# An antibody on a bacterial phosphatase, one swap at a time

What does an antibody do with an exposed aspartate? Here one sits on a loop at the centre of the binding site, with a second aspartate and a glutamate right behind it, and the heavy-chain reaches for it with several residues at once. The target is 3-deoxy-D-manno-octulosonate 8-phosphate phosphatase from a candidate division Zixibacteria bacterium, possibly one domain of it. Enzymes of this family help make a sugar of the bacterial outer membrane.

How far can the answers be trusted? Every structure and every outcome here is computed, resting on a model's own judgement of the interface; nothing is measured.

Target sequence: MKNLTDRLRKIELVIFDVDGVLTDDTIFIGQNGAEFKRFNIADGLGIFIAKKYGLKIAFSSGRQSSATQARAKELGIIDIHQGTADKIDFYNQLKSKYNLDDENIAFVGNDLTDVNVMRQCGLAFTVPVSPSIVLKSADFITKKSGGAGVAREVLDMILDARGIDEEKRLP

Starting design, heavy-chain then light-chain: VH: EVQLVESGGGLVKPGGSLKLSCAASGFTFSNYLMSWVRQSPEKRLEWVAEVSDSGRYTYYPDTLTGRFTISRDNAKNTLYLEMTSLRSEDTAMYYCASKRRYQEYWGQGTLVTVSA VL: DIVMTQSPSSLAVSVGEKVTMSCRSSQSLDPEKNFKGVLAWFQQKPGQSPKMLIYWNSNRASGVPDRFTGSGSGTDFTLTISSVQAEDLAVYYCKQYLNGITFGGGTKLEIK

Structure prediction before any mutation:
């Protein structure tokens, strides 16, 4: 058994839910059904730095969205799965793809569709405004709300545990 | 139905060796962290070893001298504990346990007696 | 190692009575803000293996009756049985899993 720092050091893959984690759980819908999402810039830098230090990053979303696909492409995220509420299959596919143990995988979720993965993964994170069962399934509750830097907060914690402090994360 | 069945216990002289087995059924064994916990004749519980779901990572309490080795064979759904240089204080019921964060399954144990 | 100390070592009560038992750790089990607790309670009935009752300080495991309540934080933790039943005759153990795993010495509950 390990303390939080040791658990964070074991993480090699972080899977982010999109809506309510990378976003504030809102979408903009324009005329003709165009959909836009607002993503956080600090999360983008956080993901860039984490990938530089060898962390694998994935996006898992119940909602199919071209905005999410575009954001993943922009950030170089090749592991993305959208359009299904059951996220455990994608989790297990990534675990097999990268030959990982559960203790190597962190998941950041915020809603009912995330609970099964959060219960299985090595380190489960959620955001402050989440349903009771989600809060009860998380090892850690972030300080940031969805869309306000959650991915940056989680990734910084993982890198800090590896001894990669703010000085080392300078671009 | 989840079943964990330990075997391989018995009477052994100090300095001897034993290999315990735990056969698992009723769940996807390769998805579970597995551990050994022992209970002394005085009913004290002591964690002995833990192994990650693939077998890649092993953990032991600092107080053990490295005399015990945990391993697993996921193709056979079997957990192992190799014990060497056994001492009288190793006399205990050895339990196999499978767990996730909110769920633990325990076997019925196998008795190891270390006596001259 | 984190030492877990349980009290009392034993007690006897009548059916329907309330029971409170204590578990103390040698160091805080809540070292970081927003982190979930890392204390569990186990029940071991005569002739049986231990069974988990409570995880994360206060969460009941599946199938555990509402009369069992875990509480506490920091170094002080309590298991409460609000109305003891005959089948609650057991030894109760606390376990920490913050750093390594250590168990308390147990509290034996007897039914008068």
């Amino acid at each position: 058994m390990k303390n939080l720092t040791d658990r964070l050091r074991k993480i090699e893959l972080v899977i982010f839910d999109v809506d309510g984690v990378l976003t504030d759980d809102t979408i903009f819908i324009g005329q003709n059904g165009a959909e836009f999402k607002r993503f956080n810039i600090a999360d983008g830098l956080g993901i860039f730095i984490a990938k530089k230090y060898g962390l694998k990053i994935a996006f898992s979303s119940g909602r199919q969205s071209s905005a999410t696909q575009a954001r993943a492409k922009e950030l170089g995220i090749i592991d993305i799965h959208q359009g299904t509420a059951d996220k455990i299959d994608f989790y297990n596919q990534l675990k097999s793809k990268y030959n990982l143990d559960d203790e190597n995988i962190a998941f950041v979720g915020n809603d009912l569709t995330d609970v099964n993965v959060m219960r299985q993964c090595g380190l489960a994170f959620t955001v402050p405004v989440s349903p009771s069962i989600v809060l009860k399934s998380a090892d850690f509750i972030t300080k940031k709300s969805g869309g306000a830097g959650v991915a940056r907060e989680v990734l910084d914690m993982i890198l800090d545990a590896r001894g990669i402090d703010e000085e080392k994360r300078l671009p | 139905e989840v079943q964990l069945v330990e075997s391989g216990g018995g009477l052994v002289k100090p300095g001897g060796s034993l290999k315990l087995s735990c056969a698992a059924s009723g769940f996807t064994f390769s998805n579970y962290l597995m551990s050994w916990v022992r209970q002394s004749p005085e009913k004290r519980l002591e964690w002995v070893a833990e192994v990650s779901d693939s077998g890649r990572y092993t953990y032991y309490p600092d107080t053990l001298t490295g005399r015990f080795t945990i391993s697993r064979d996921n193709a056979k759904n079997t957990l192992y504990l190799e014990m060497t240089s056994l001492r009288s204080e190793d006399t205990a019921m050895y339990y196999c346990a499978s767990k996730r964060r909110y769920q633990e399954y325990w076997g019925q144990g196998t008795l190891v007696t270390v006596s001259a | 190692d984190i030492v877990m100390t349980q009290s009392p070592s034993s007690l006897a009560v009548s059916v329907g009575e309330k029971v409170t038992m204590s578990c103390r750790s040698s160091q805080s089990l809540d070292p970081e803000k927003n982190f979930k607790g890392v204390l569990a309670w186990f029940q071991q009935k005569p002739g049986q293996s231990p069974k988990m009752l409570i995880y994360w300080n206060s969460n009941r495991a599946s199938g555990v009756p509402d009369r069992f309540t875990g509480s506490g934080s920091g170094t002080d933790f309590t298991l409460t049985i609000s109305s003891v039943q005959a089948e609650d005759l057991a030894v109760y153990y606390c376990k920490q899993y913050l750093n390594g795993i250590t168990f308390g010495g147990g509290t034996k509950l007897e039914i008068k």

Residues are numbered sequentially along each chain. The central aspartate is D101, followed by D102 and E103. Nearby lie basic residues, K95 and K10, and the target's first residues, M1 to L4. The light-chain covers those first residues and the loop from D139 to K143. Each candidate is compared with the working design, the best so far.

## The acidic loop, the target's start and the D139 corner

With respect to the target, does the candidate with heavy-chain D53G and light-chain L98T bind more tightly than the working design?

No; predicted binding is far weaker, and the starting design stays in place. In CDR-H2, D53 forms a salt bridge with K95 and packs on D101 and D102. G53 keeps only a backbone hydrogen bond to D101. In CDR-L3, L98 shares a backbone-to-backbone hydrogen bond with N3, while T98 only grazes M1 and K2. Losing the negative charge opposite K95 probably hurts, but the two swaps can't be separated.

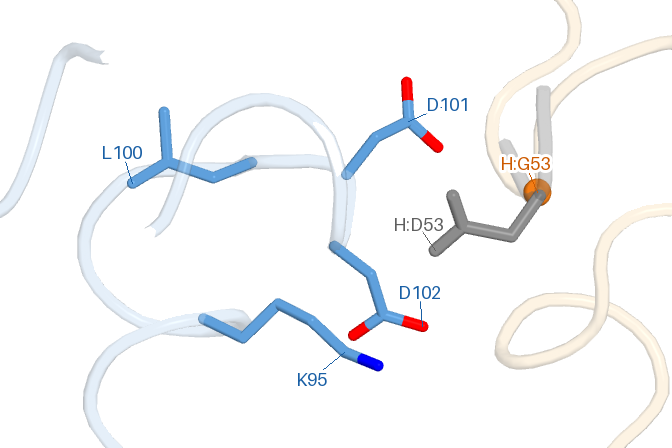
Heavy-chain D53G beside target K95, L100, D101 and D102, with the old side chain in gray, the new one in orange and the target's residues in blue. Here and below, any dashes link polar atoms that lie close in one sampled model; only those that persist from model to model count as bonds in the text.

Does binding survive heavy-chain R101K and light-chain K36R intact?

Yes, intact: the prediction is about the same, so the working design is kept. Heavy-chain R101, in CDR-H3, forms a salt bridge with D139 and hydrogen-bonds to several backbone positions from M118 to G122. K101 holds the salt bridge and the bonds at M118 and C121. In CDR-L1, R36 repeats K36's bonds to the backbone of L135, A138 and D139. Both swaps preserve positive charge, which probably explains the tolerance.

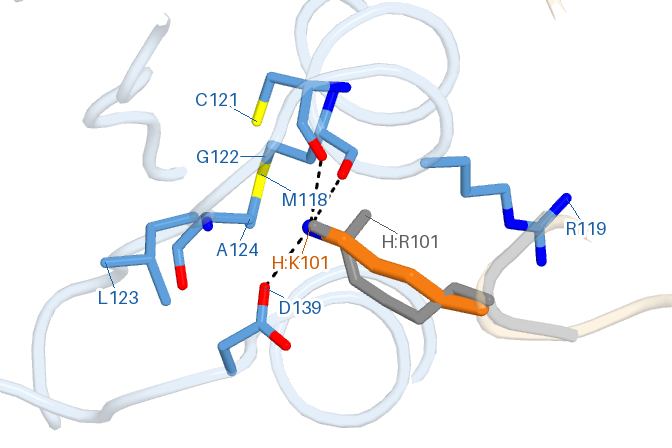
Heavy-chain R101K near target M118, R119, C121, G122, L123, A124 and D139.

Do heavy-chain Y59L and light-chain I101K make the association less stable?

Yes, much less stable by prediction, and neither swap is carried forward. Y59 in CDR-H2 packs on K2, K10 and E103 and hydrogen-bonds to E103; I101 in CDR-L3 packs on M1. The model doesn't settle on a placement for the new pair, so their contacts can't be read. Leucine cannot replace tyrosine's hydrogen bond, a likely part of the loss, though lysine at 101 may share the blame.

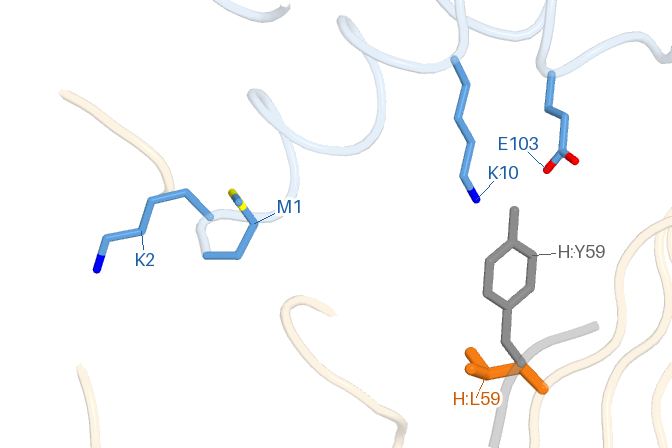
Heavy-chain Y59L with target M1, K2, K10 and E103.

## CDR-H2 over D101, CDR-L1 over F140

Is the pairing of heavy-chain S54G with light-chain F35Y deleterious to binding of the target?

No; it is predicted to be advantageous, and both swaps enter the working design. S54 reaches D101 through both backbone and side chain. G54 keeps the backbone bond, and its neighbors G55 and R56 gain backbone bonds to D101, although R56 gives up its salt bridge there. In CDR-L1, F35 packs on L4 and F140. Y35 keeps that packing, adds D139, and hydrogen-bonds to R7 and to the backbone of K2. The added hydroxyl plausibly helps on this polar edge, but the gain belongs to the pair.

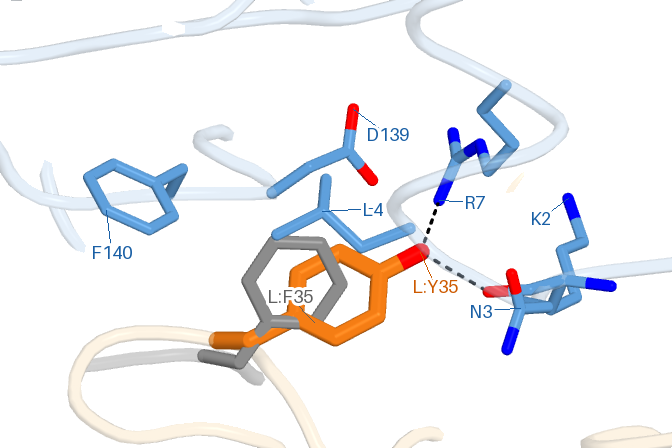
Light-chain F35Y with target K2, N3, L4, R7, D139 and F140.

Does the candidate with heavy-chain E50Y and light-chain V38I bind more tightly than the updated working design?

No, predicted binding is far weaker, and both swaps are dropped. E50, at the start of CDR-H2, only brushes M1, and V38, in CDR-L1, only brushes K2. With the swaps in place, the model gives no dependable view of either residue against the target. Such slight starting contacts don't explain so large a loss, nor do they show which swap causes it.

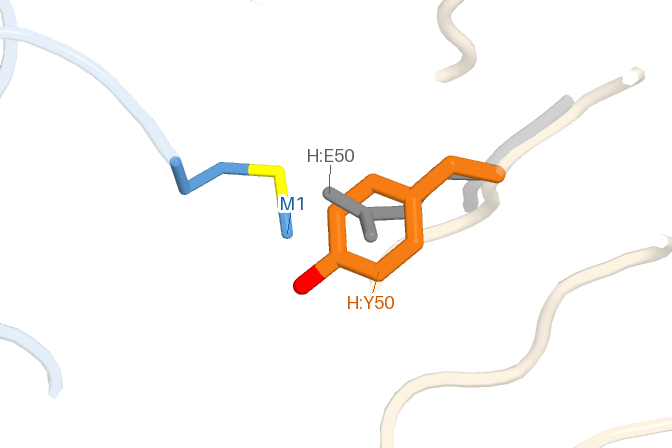
Heavy-chain E50Y next to target M1.

Does binding survive heavy-chain Y57N and light-chain N34Y intact?

No, it is predicted to weaken, and the working design stands. Y57, in CDR-H2, packs on K10, E103 and N104 and hydrogen-bonds to N104. N57 touches only E103, by packing and a hydrogen bond. In CDR-L1, Y34 still packs on F140 and shares a backbone bond with I141, but the side-chain bond that N34 makes to I141's backbone is gone. The smaller, ringless N57 probably covers too little surface, though N34Y may contribute to the loss.

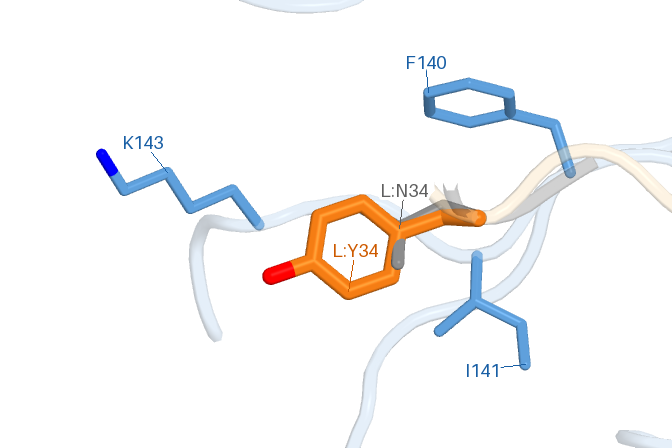
Light-chain N34Y with target F140, I141 and K143.

## CDR-L3 at the target's start, then CDR-H2 and CDR-L1

Do the light-chain swaps Y97W and L98Y make the association less stable?

Yes, less stable by prediction, so the pair is set aside. Both positions sit in CDR-L3, by the target's first residues. Y97 packs on K2, whereas W97 hardly meets it. L98 shares a backbone-to-backbone bond with N3; Y98 packs on N3 without that bond. The larger rings possibly crowd this edge, but nothing here isolates one from the other.

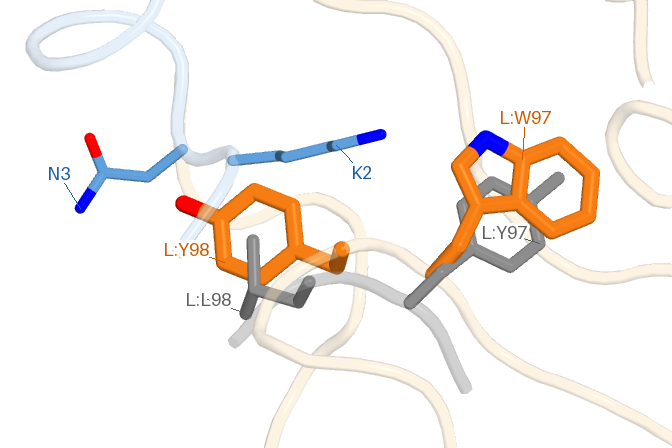
Light-chain Y97W and L98Y near target K2 and N3.

Is heavy-chain Y57R, on its own, deleterious to binding of the target?

Yes, deleterious by prediction, and Y57 remains. The tyrosine's packing on K10 and N104 disappears, as does its hydrogen bond to N104; R57 packs only on E103. G55 also loses its backbone bond to D101. An arginine might look suited to an acidic loop, but no salt bridge forms in the model. The lost aromatic ring is the likelier cause.

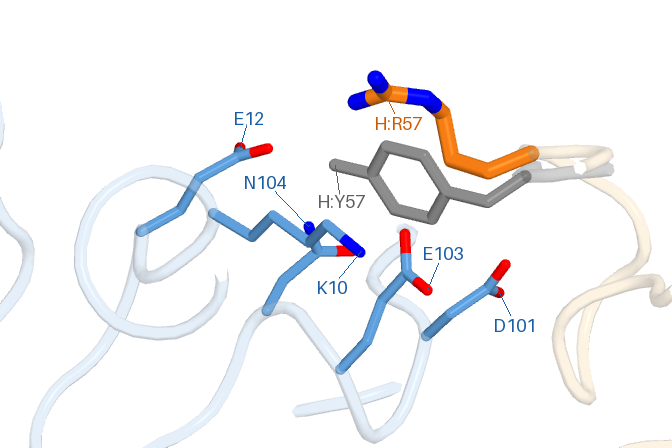
Heavy-chain Y57R with target K10, E12, D101, E103 and N104.

Does the candidate with heavy-chain S52H and light-chain K36Q bind more tightly than the working design?

No; it is predicted to bind far more weakly, and neither swap is kept. S52, in CDR-H2, packs on D101 and hydrogen-bonds to it. K36, in CDR-L1, packs on A138 and D139, bonds to L135's backbone through its side chain and pairs with D139 backbone to backbone. The modelled placement of the new residues is too uncertain to interpret. Glutamine lacks the positive charge that K36 and R36 both carry near D139, which may matter, but S52H could equally be responsible.

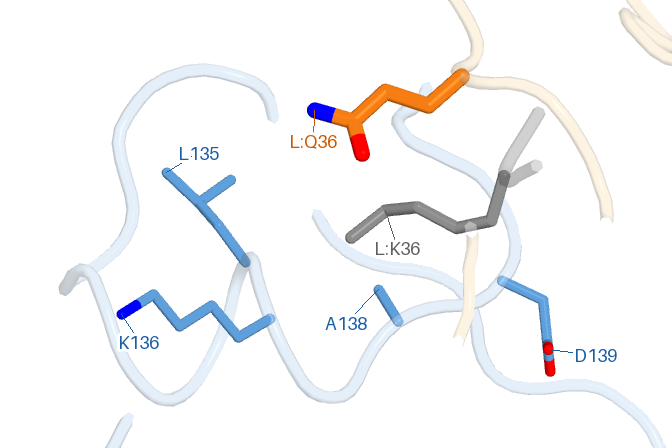
Light-chain K36Q laid onto the earlier design's pose, with target L135, K136, A138 and D139.

## CDR-H3, the light-chain's acidic residue and the R56–Y57 pair

Does binding survive heavy-chain R100F intact?

No, it weakens greatly in the prediction, and R100 stays. This CDR-H3 arginine packs on Q120. F100 finds no lasting contact with the target, and the neighboring R101 loses its bonds to the backbone of R119 and G122 along with its packing on D139. A greasy ring probably suits this polar surface poorly, and here a single swap carries the whole effect.

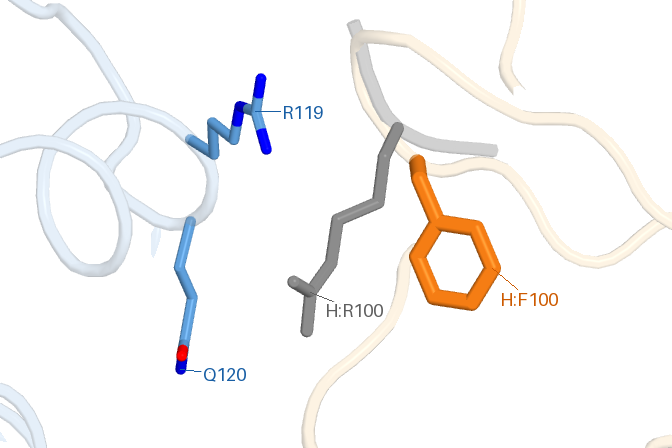
Heavy-chain R100F with target R119 and Q120.

Does light-chain E32Q make the association less stable?

Yes, it is predicted to be less stable, so E32 is retained. In CDR-L1, E32 packs on L4. Q32 instead packs on F140 and hydrogen-bonds to the backbone of I141, which on paper looks like a gain. The contacts therefore don't explain the result. One possibility is that a negative charge is useful near the basic residues at the target's start, and glutamine has none.

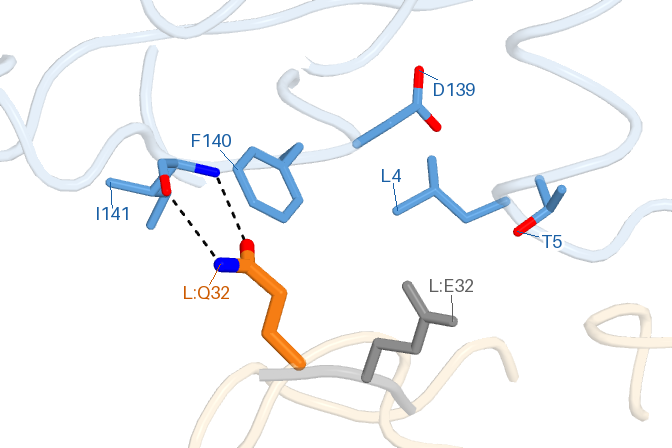
Light-chain E32Q with target L4, T5, D139, F140 and I141.

Is the heavy-chain pair R56Y and Y57M deleterious to binding of the target?

Yes, strongly deleterious by prediction; the working design is unchanged. In CDR-H2, R56 forms a salt bridge with E12, hydrogen-bonds to N104 and bonds to D101 through its backbone. Y57 beside it packs on K10, E103 and N104 and also bonds to N104. No reliable arrangement emerges for Y56 and M57. The pair removes both a positive charge facing an acid and an aromatic ring, and either loss could be to blame.

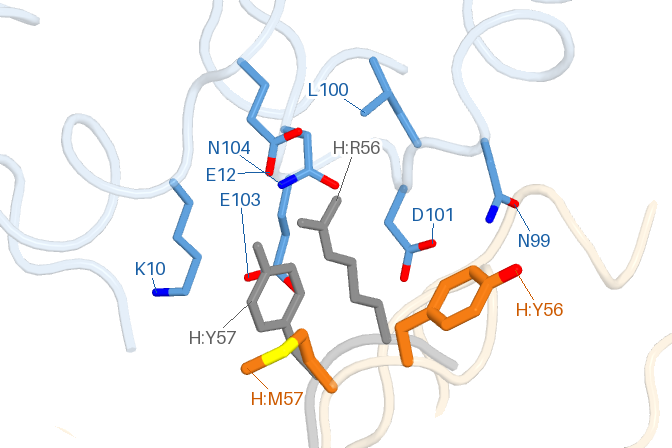
Heavy-chain R56Y and Y57M laid onto the earlier design's pose, with target K10, E12, N99, L100, D101, E103 and N104.

Does the candidate with heavy-chain R101K and light-chain K33E bind more tightly than the working design?

Yes, it is predicted to bind more tightly, and both swaps are carried forward. K101 keeps the salt bridge with D139 and the bonds to the backbone of M118 and C121, giving up those at R119 and G122. In CDR-L1, K33 merely skims F140, while E33 forms a salt bridge with K143. That new pairing of opposite charges is the likelier source of the gain, since R101K came out neutral earlier alongside K36R. That is a hint rather than proof.

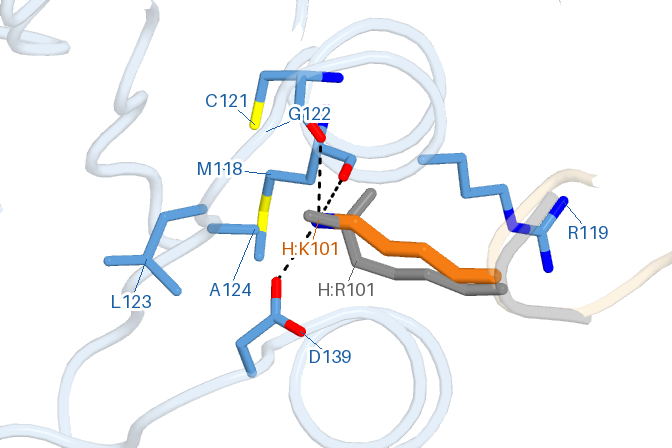
Heavy-chain R101K with target M118, R119, C121, G122, L123, A124 and D139.

## Position 57 and its neighbors, then the CDR-L3 edge

Does binding survive heavy-chain Y57W intact?

No, it weakens greatly by prediction, and Y57 is kept. W57 is aromatic too, yet it only skims D101, E103 and N104, and the packing on K10 and the hydrogen bond to N104 are lost. G55 again loses its backbone bond to D101. The larger ring probably doesn't fit the space that tyrosine fills.

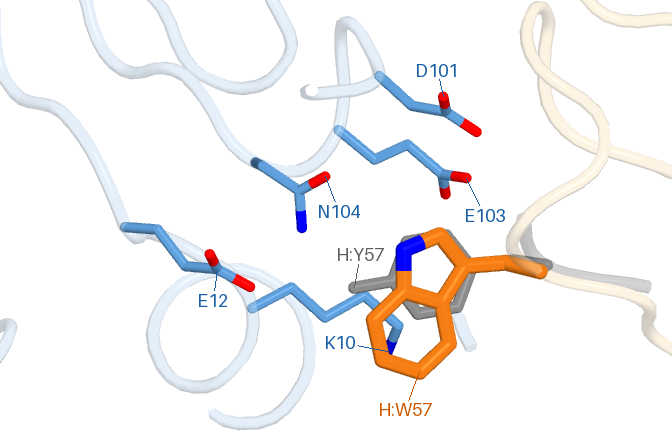
Heavy-chain Y57W with target K10, E12, D101, E103 and N104.

Do heavy-chain Y57E and light-chain W56Y make the association less stable?

Yes, less stable in the prediction, and the working design holds. E57 gains a salt bridge with K10 but sits close to E103, another negative charge, and no longer bonds to N104. In CDR-L2, W56 packs on S137 and A138; Y56 trades that for a hydrogen bond to D139. Repulsion from E103 may offset the new salt bridge, though W56Y could also be costly.

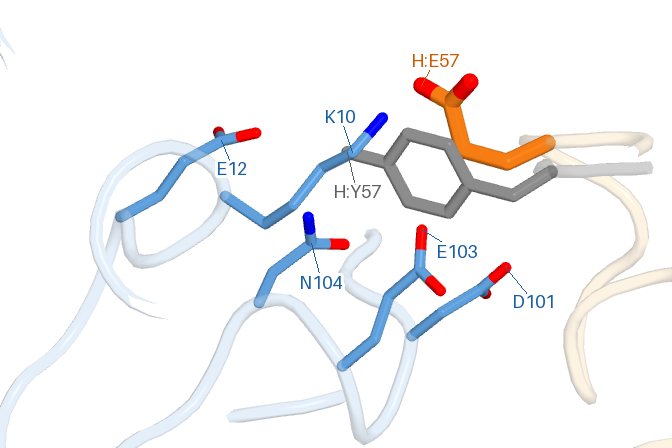
Heavy-chain Y57E with target K10, E12, D101, E103 and N104.

Is the heavy-chain pair G54Q and Y57F deleterious to binding of the target?

Yes, severely so by prediction, and neither swap is adopted. Q54 keeps the backbone bond to D101 and packs on K95 and D101. F57 keeps tyrosine's packing and adds D101, but without a hydroxyl it can't bond to N104. The modelled pose shifts, R56 loses its backbone bond to D101, and Y59 loses its packing on E103. Glutamine's bulk may be what disturbs the loop, but the pair leaves that open.

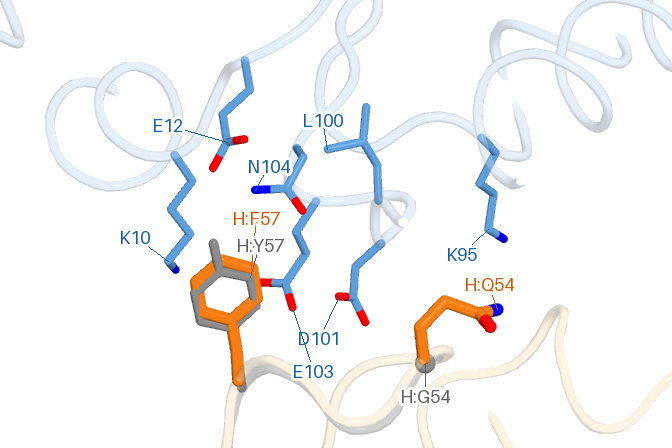
Heavy-chain G54Q and Y57F with target K10, E12, K95, L100, D101, E103 and N104.

Does the light-chain L98D candidate bind more tightly than the working design?

Yes, predicted binding is tighter, and D98 joins the working design. The listed contacts hardly differ: leucine and aspartate alike only brush M1, K2 and N3. They don't explain the gain. A negative charge near the basic K2 may help at longer range, although no salt bridge appears.

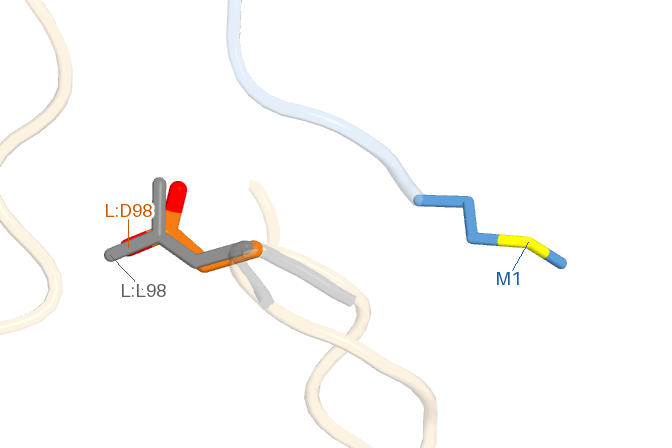
Light-chain L98D next to target M1.

## The final design and what this target wants

Which design comes out best? It is the one carrying heavy-chain S54G and R101K with light-chain K33E, F35Y and L98D, and it is predicted to bind far better than the start.

Final design, heavy-chain then light-chain: VH: EVQLVESGGGLVKPGGSLKLSCAASGFTFSNYLMSWVRQSPEKRLEWVAEVSDGGRYTYYPDTLTGRFTISRDNAKNTLYLEMTSLRSEDTAMYYCASKRKYQEYWGQGTLVTVSA VL: DIVMTQSPSSLAVSVGEKVTMSCRSSQSLDPEENYKGVLAWFQQKPGQSPKMLIYWNSNRASGVPDRFTGSGSGTDFTLTISSVQAEDLAVYYCKQYDNGITFGGGTKLEIK

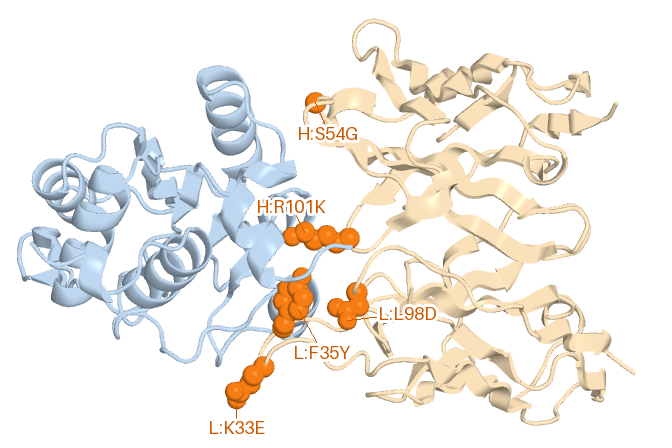
The whole final complex, with the target in pale blue, the binder in pale orange and the side chains that differ from the start as orange spheres.

What, then, do the predictions favor in a binder for this target? Over the acidic loop, they favor a compact CDR-H2 that offers its backbone to D101, with glycine at heavy-chain 54, an acid at 53 facing K95 and arginine at 56 facing E12. The evidence at these three positions comes from paired swaps, so it remains provisional.

Heavy-chain 57 is the clearest case. Asparagine, arginine, methionine, tryptophan, glutamate and phenylalanine all do worse there, and arginine and tryptophan do so alone. Tyrosine's combination of a mid-sized ring and a hydroxyl that reaches N104 seems hard to replace. Y59, bonded to E103, also looks worth keeping.

Around D139, a positive charge at heavy-chain 101 serves well as either lysine or arginine, and light-chain 36 appears to tolerate the same exchange. Heavy-chain 100 should stay arginine rather than become a greasy ring.

On the light-chain, the predictions favor acids facing the target's basic residues: E32 on single-swap evidence, D98 likewise, and E33 opposite K143 with some doubt. Tyrosine at 35 looks useful for joining packing on L4 and F140 to polar contacts. What is best avoided is bulk at heavy-chain 54, the loss of charge at light-chain 32, and any trade of heavy-chain Y57 for a single one of its features.